Side-chain swaps in an antibody Fv modelled against an Algoriphagus mannitol repressor

The starting design was an antibody Fv whose heavy chain (HC) and light chain (LC) sat across a largely helical patch of the mannitol repressor from Algoriphagus. All structures and binding effects described here were inferred by computation, and none was measured.

Target sequence: MGDKVDPLLELAVWGNLDRFSDYSLILLNGHVFLEKIIEIALKRMGDPDPEKLSFYSKVIRLKHLLGQSPHSDSIIYSLTELNRLRNKLAHEFKYDAKNGEFHSWSEHIHLNFEGEKYTKFTQRTKIVHAFSFLAINILEASNQE

Starting design: VH: EVQLQESGPSLVKPSQTLSLTCSVTGDSPTSNLLSWIRKFPGNKLEYMGYISNGGRREYHPSLKSRISITRDTSKNQYYLQLNSVTTEDTATYYCARDGGVYWGQGTSVTVSS VL: DIVLTQSPATLSVTPGDSVSLSCRASQSKNVEIHWYQQKSHESPRLLIKYTSIKVSGIPSRFSGSGSGTDFTLSINSVETEDFGMYFCQQDTLDDNTFGGGTKLEIK

Computed backbone of the complex, before any changes:
Amino acid sequence: MGDKVDPLLELAVWGNLDRFSDYSLILLNGHVFLEKIIEIALKRMGDPDPEKLSFYSKVIRLKHLLGQSPHSDSIIYSLTELNRLRNKLAHEFKYDAKNGEFHSWSEHIHLNFEGEKYTKFTQRTKIVHAFSFLAINILEASNQE
Amino acid sequence: EVQLQESGPSLVKPSQTLSLTCSVTGDSPTSNLLSWIRKFPGNKLEYMGYISNGGRREYHPSLKSRISITRDTSKNQYYLQLNSVTTEDTATYYCARDGGVYWGQGTSVTVSS
Amino acid sequence: DIVLTQSPATLSVTPGDSVSLSCRASQSKNVEIHWYQQKSHESPRLLIKYTSIKVSGIPSRFSGSGSGTDFTLSINSVETEDFGMYFCQQDTLDDNTFGGGTKLEIK
């Protein structure tokens, strides 16, 4: 089996998120899906049992396994920020997922990772594309180790 | 089985540089972080920093200006260098694999004139 | 820095007692606790990782629990070989720190 991202996995990531118009659902489901992507990456890199870890602990583990570069630092930053936004949504009574923070998160990803061919003109579709793009870059980074 | 052994001087004068070596054998394919941790008199532990297989280095903020962790992959040896030591750097120094899964025996270092 | 406060500083018990050692974090965000035992003249030994995951080969009498700011190492029916120092540790993206330790000693 090659180590490249499975095209069916990429389509499943995009398809699962593009169906939501509610930003809270995009954030919650995108977080769950990226958690699975991190688990796959950790397993490829030799971690025997990543499923037992919290999202944040998976990110720490990934950081330790990836080499130090601007690219890997951007992956770690983007995952950390996503987890922060998801936790705000889950625990803050007044948190609004349409706020500028979620958009800023997506803009960081578009600026720091190549390949914007799937970007649509709306704020929502930029956010959905950012999840797919981050997922692809996590999986590609796990193959270079 | 992973085994670690620290080596270096047991006595260093203030203002000098402390240099220690961690020799590692028996690594597995999943062995990654090499960390330096020290234990002060009074049983207080301090995480000094690590180097990963990818070359990532992170250091305790209080040590950042005077610490260096390096490696020689051909010898599977890791090095701690701590500049400008004071008596407050007197401690037992450990190297540890993968954040504490395996520890060396420790080496006692006294900083004294 | 995330400060980990361990209590009590010393815990005196008789073999056979069940005990709980406390580790309290100065903040609740993303903290997971690793627990170590250090017996006299030995290197630290990892017992529990990520709050509740027991390391392979560690006796069943050891367990970890907790969330938020409050974390506990439990030892059910202390044995004579269990006396020594116990340390908690956290490793966040910002910081890696140890608690001050709890000495478990014979009463």

Numbering runs sequentially along each chain, and residues without an HC or LC prefix belong to the target. LC Leu93, in CDR-L3, lay against Tyr56, Ile60, Lys63, Ile76 and Thr80. LC Asn30 also touched Tyr56, and LC Tyr50 covered Leu53 and Ser57. HC Asn32, HC Leu33 and HC Tyr50 gathered around His64, while in CDR-H2, HC Arg56 and HC Glu58 formed salt bridges with Asp73 and Lys63, respectively.

Round 1 tried LC L93E, and predicted affinity was far lower. The leucine had occupied a mostly nonpolar surface, with its backbone hydrogen-bonded to Tyr56. The variant could not be placed reliably, but burying a carboxylate there would plausibly be costly.

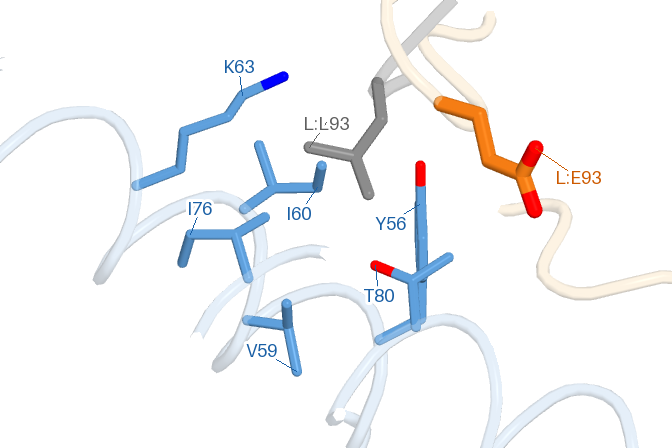
LC L93E, with the old side chain in gray, the new one in orange, and target Tyr56, Val59, Ile60, Lys63, Ile76 and Thr80 in blue. Throughout, dashed lines are the polar contacts of just the one model drawn; the text follows the consensus of the predictions, so the two can differ.

In round 2, LC L93K also gave much lower predicted affinity than the starting design. No dependable pose emerged. With both charges faring badly, the likelier problem was the loss of a compact hydrophobic group beside Ile60 and Ile76.

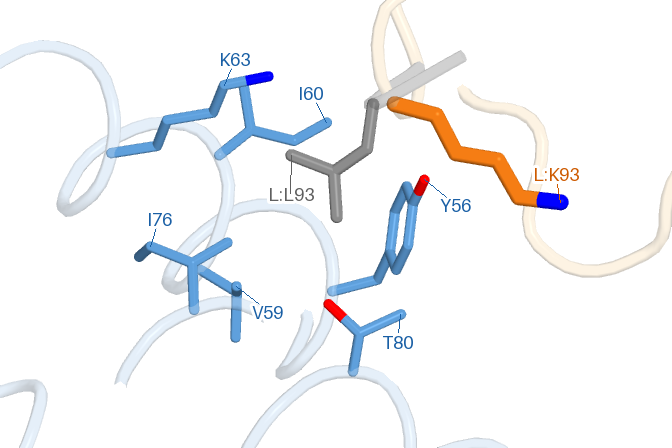
LC L93K, overlaid on the earlier pose, with target Tyr56, Val59, Ile60, Lys63, Ile76 and Thr80.

Round 3 paired HC L33V with LC D94E and lowered predicted affinity sharply. HC Leu33 had rested on His64, whereas LC Asp94 had no stable contact. The shorter valine may have fallen short of the histidine, but the binding geometry was uncertain and neither swap was tested alone.

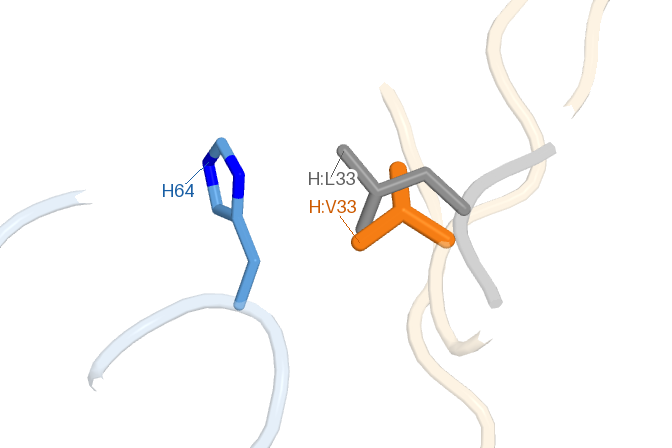
HC L33V beside target His64.

With LC L93F in round 4, predicted affinity was again far lower, and the complex was poorly defined. Phenylalanine is hydrophobic but larger and more rigid than leucine, suggesting that the site among Tyr56, Ile60 and Ile76 selected for shape as well as nonpolar character.

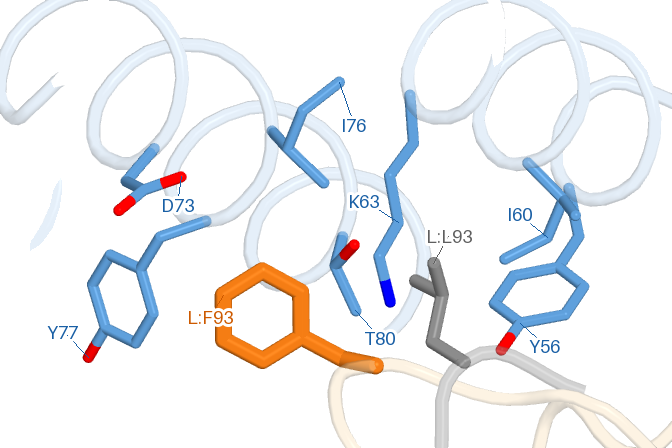
LC L93F among target Tyr56, Ile60, Lys63, Asp73, Ile76, Tyr77 and Thr80.

Round 5 introduced HC N53R, which gave higher predicted affinity and became the best design so far. The CDR-H2 asparagine had made no lasting contact. The arginine hydrogen-bonded to the backbone of Met45, presumably helped by its longer reach.

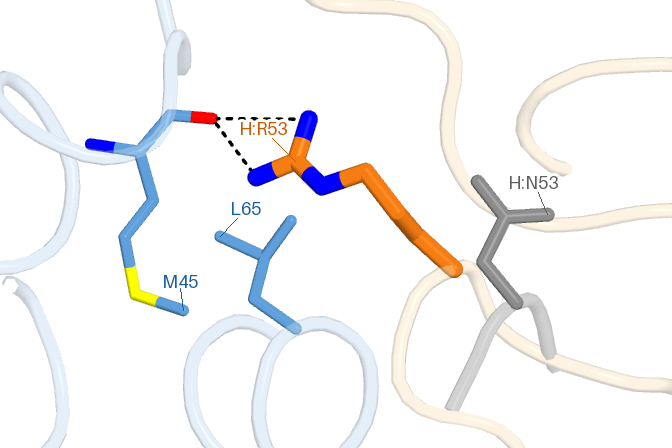
HC N53R near target Met45 and Leu65.

HC N32S and HC E58Y, combined in round 6, left predicted affinity far below that of the new best design. HC Asn32 had bonded to the His64 backbone and touched Leu65, and HC Glu58 had paired with Lys63. Serine is shorter and tyrosine uncharged, so either swap could have mattered, though no trustworthy pose was available to show how.

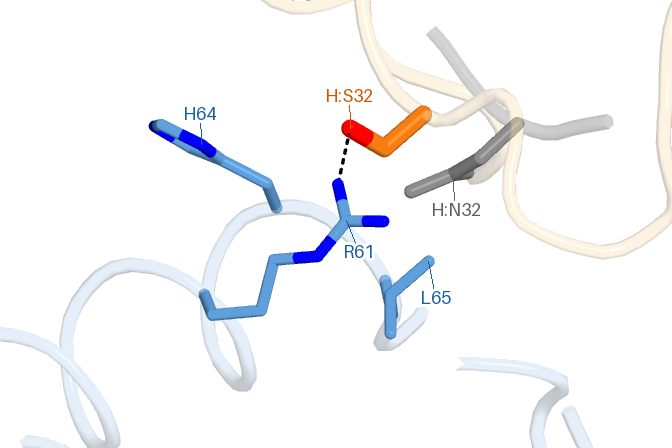
HC N32S with target Arg61, His64 and Leu65.

Round 7 tested HC S52N, and predicted affinity was essentially unchanged. The serine had only grazed His64 and Leu66. The asparagine hydrogen-bonded to both backbones and leaned on His64, while HC Arg56 gained a bond to the Leu66 backbone. These added contacts did not explain the flat result, and the swap was not kept.

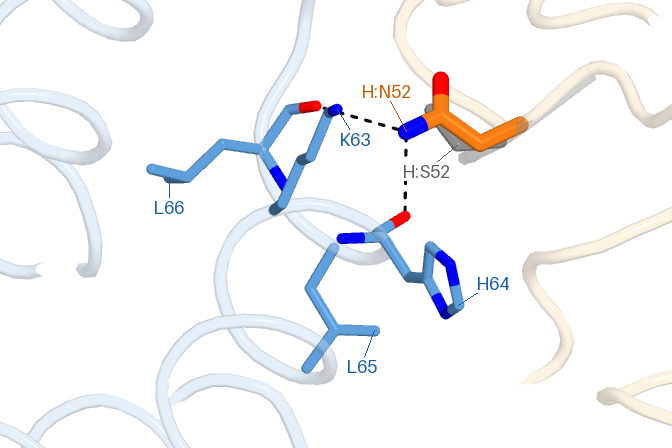
HC S52N alongside target Lys63, His64, Leu65 and Leu66.

Round 8 combined LC V31D with LC E32A in CDR-L1; predicted affinity was higher, and both were carried forward. Where the valine had no steady partner, aspartate hydrogen-bonded to Ser54 and Ser57, whose hydroxyls suit a carboxylate. LC Glu32 had brushed those serines, and the alanine lightly touched Ser57 and Ile60. LC Asp91 also settled against Ile60, and LC Leu93 against Val59. The pair may have moved the acidic group to a better position, but their contributions could not be separated.

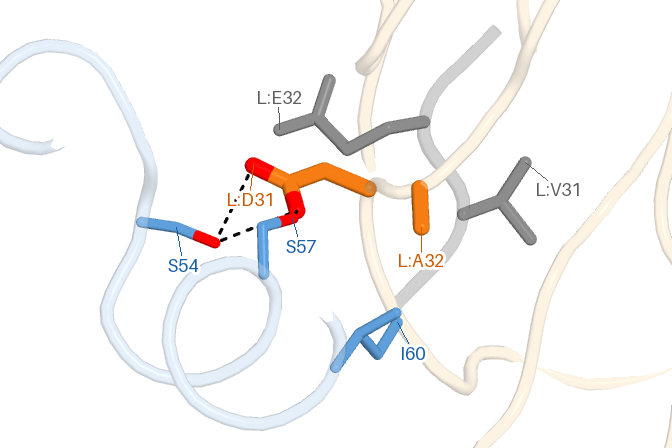
LC V31D and LC E32A facing target Ser54, Ser57 and Ile60.

HC S52N returned in round 9, this time raising predicted affinity, and was retained. The serine's faint contacts again gave way to bonds with the His64 and Leu66 backbones, and HC Arg56 again reached the Leu66 backbone, although HC Asn32 lost contact with Leu65. An amide suits exposed backbone groups, but the contacts did not reveal why it helped only after the LC changes.

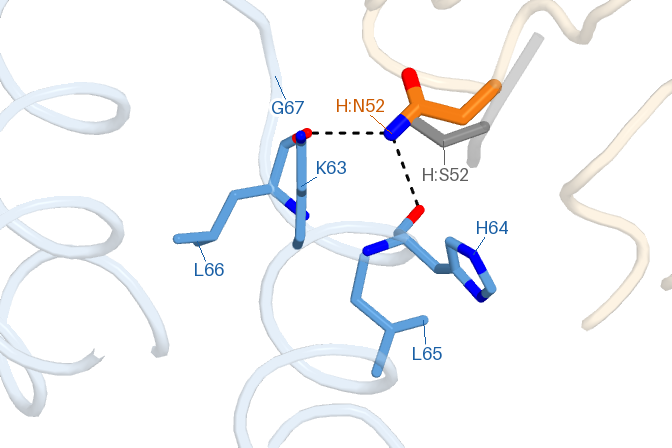
HC S52N with target Lys63, His64, Leu65, Leu66 and Gly67.

In round 10, HC L33R with HC E58N made predicted affinity much lower. The swaps replaced the leucine on His64 with a long cation and removed the acid paired with Lys63. The variant's placement was unresolved, but a more positive surface may have been unwelcome near that lysine.

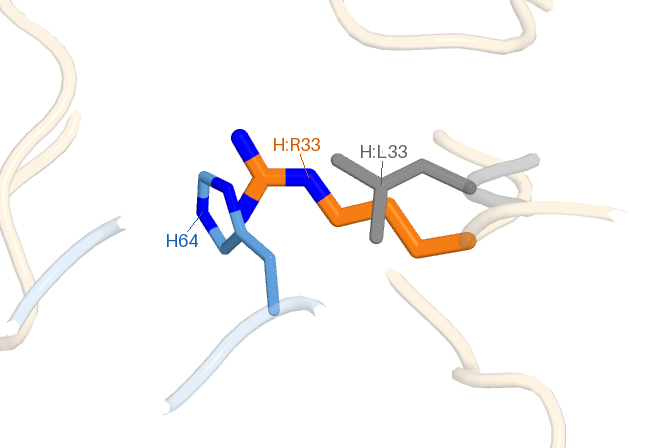
HC L33R, overlaid on the earlier pose, beside target His64.

Round 11 brought together HC R53T and LC T92P, and predicted affinity fell steeply. HC Arg53 by then had no persistent target contact, and LC Thr92 only skimmed Tyr56 and Ile60, so the old contacts explained little. Proline might have distorted the loop carrying LC Leu93, a conjecture that lacked both a reliable pose and a single-swap test.

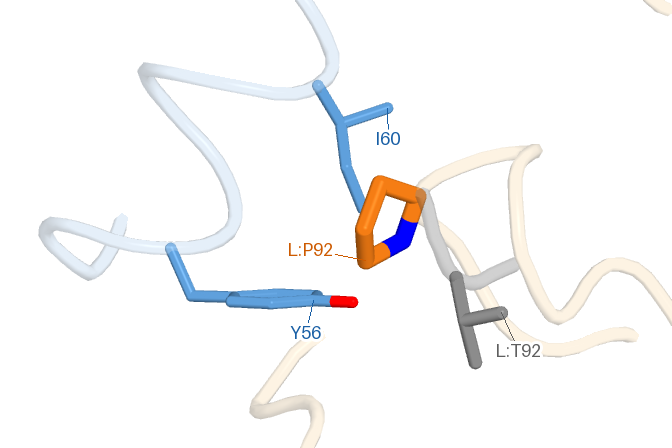
LC T92P, overlaid on the earlier pose, near target Tyr56 and Ile60.

For LC N30W with LC D31G in round 12, predicted affinity was far lower. The tryptophan kept the asparagine's contact with Tyr56 and added Asn87, and LC Thr92 also came to rest on Tyr56. The glycine, however, gave up the aspartate's bonds to Ser54 and Ser57 and scarcely reached Tyr56. The extra packing may have been a poor exchange for those bonds.

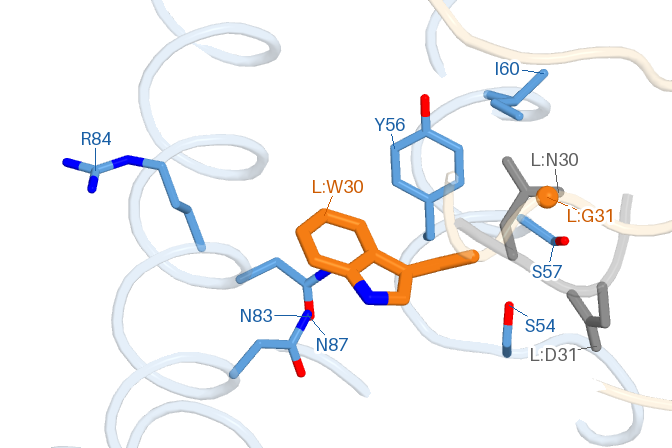
LC N30W and LC D31G with target Ser54, Tyr56, Ser57, Ile60, Asn83, Arg84 and Asn87.

Round 13 applied LC D91E and LC L93I, giving higher predicted affinity, and both joined the best design so far. The aspartate had been in only marginal contact with Tyr56, Ile60 and His64, whereas the longer glutamate lay against Ile60 and hydrogen-bonded to His64. The isoleucine kept the leucine's backbone-mediated bonds to Tyr56 and Lys63 and its packing with Tyr56, Val59 and Ile60, while trading packing against Lys63 and Thr80 for Ile76. Either swap could have contributed.

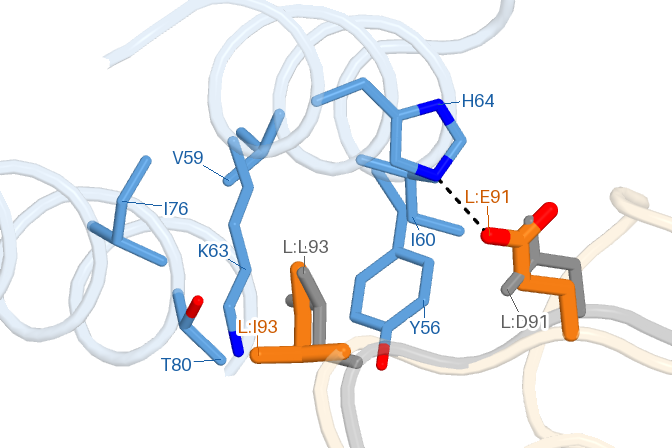
LC L93I and LC D91E among target Tyr56, Val59, Ile60, Lys63, His64, Ile76 and Thr80.

After LC N30D and LC I93L in round 14, predicted affinity stayed about level, and neither was adopted. The aspartate touched Tyr56 as the asparagine had, and the leucine added packing with Lys63 and Thr80. LC Asp31 engaged Ser54 more fully, and LC Asp94 formed a salt bridge with Lys63, without evident benefit. Unless the swaps offset each other, leucine and isoleucine served similarly.

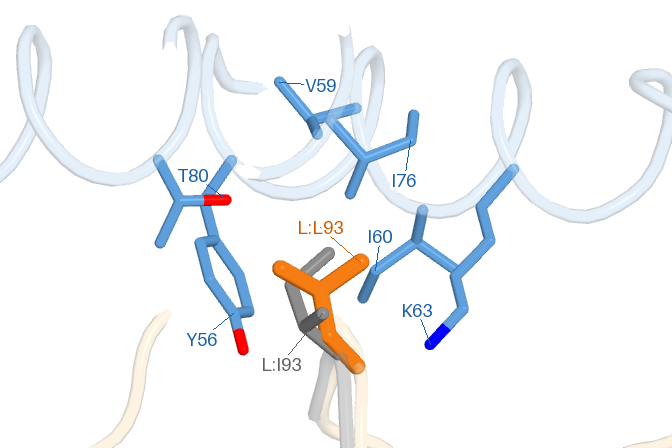
LC I93L with target Tyr56, Val59, Ile60, Lys63, Ile76 and Thr80.

Round 15 tried HC R56Y with LC D31Y, and predicted affinity was lower. The arginine had bonded to Ser72 and the backbones of Lys63, Leu66 and Gly67, besides pairing with Asp73. Its replacement only touched Lys63 and Gln68 and hydrogen-bonded to Asp73. LC Tyr31 lost the bonds to both serines and hardly met Tyr56. The backbone bond from HC Arg57 to Gln68 and the packing of HC Glu58 against Lys63 also disappeared. The rings seemed unable to reproduce either polar network.

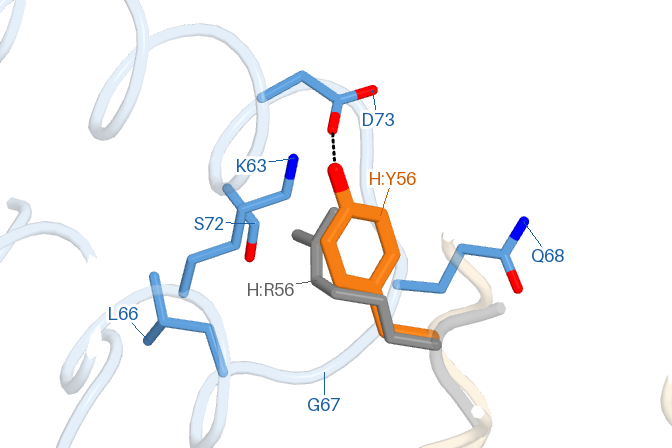
HC R56Y with target Lys63, Leu66, Gly67, Gln68, Ser72 and Asp73.

The best design overall came from round 13 and had far higher predicted affinity than the start, with a confidently modelled interface. It carried HC S52N, HC N53R, LC V31D, LC E32A, LC D91E and LC L93I.

Final design: VH: EVQLQESGPSLVKPSQTLSLTCSVTGDSPTSNLLSWIRKFPGNKLEYMGYINRGGRREYHPSLKSRISITRDTSKNQYYLQLNSVTTEDTATYYCARDGGVYWGQGTSVTVSS VL: DIVLTQSPATLSVTPGDSVSLSCRASQSKNDAIHWYQQKSHESPRLLIKYTSIKVSGIPSRFSGSGSGTDFTLSINSVETEDFGMYFCQQETIDDNTFGGGTKLEIK

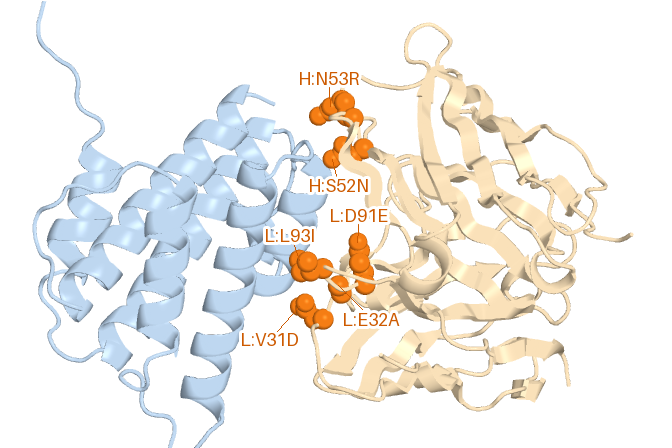
The whole final complex, with the target in pale blue, the binder in pale orange, and side chains that differ from the start as orange spheres.

Against this target, the predictions favored a branched aliphatic residue, isoleucine or leucine, at LC position 93, facing Tyr56, Val59, Ile60 and Ile76. Around it they favored polar groups of suitable reach: LC Asp31 for Ser54 and Ser57, LC Glu91 for His64 and, depending on background, HC Asn52 for the His64 and Leu66 backbones. The preferred design also kept HC Asn32, HC Leu33 and HC Tyr50 around His64, HC Arg56 against Asp73 and the adjoining loop, and HC Glu58 against Lys63. Charged residues or phenylalanine at LC position 93 were the clearest things to avoid. On the weaker evidence of paired swaps, the predictions also disfavored proline at LC position 92 and the replacement of LC Asp31, HC Asn32, HC Leu33, HC Arg56 or HC Glu58.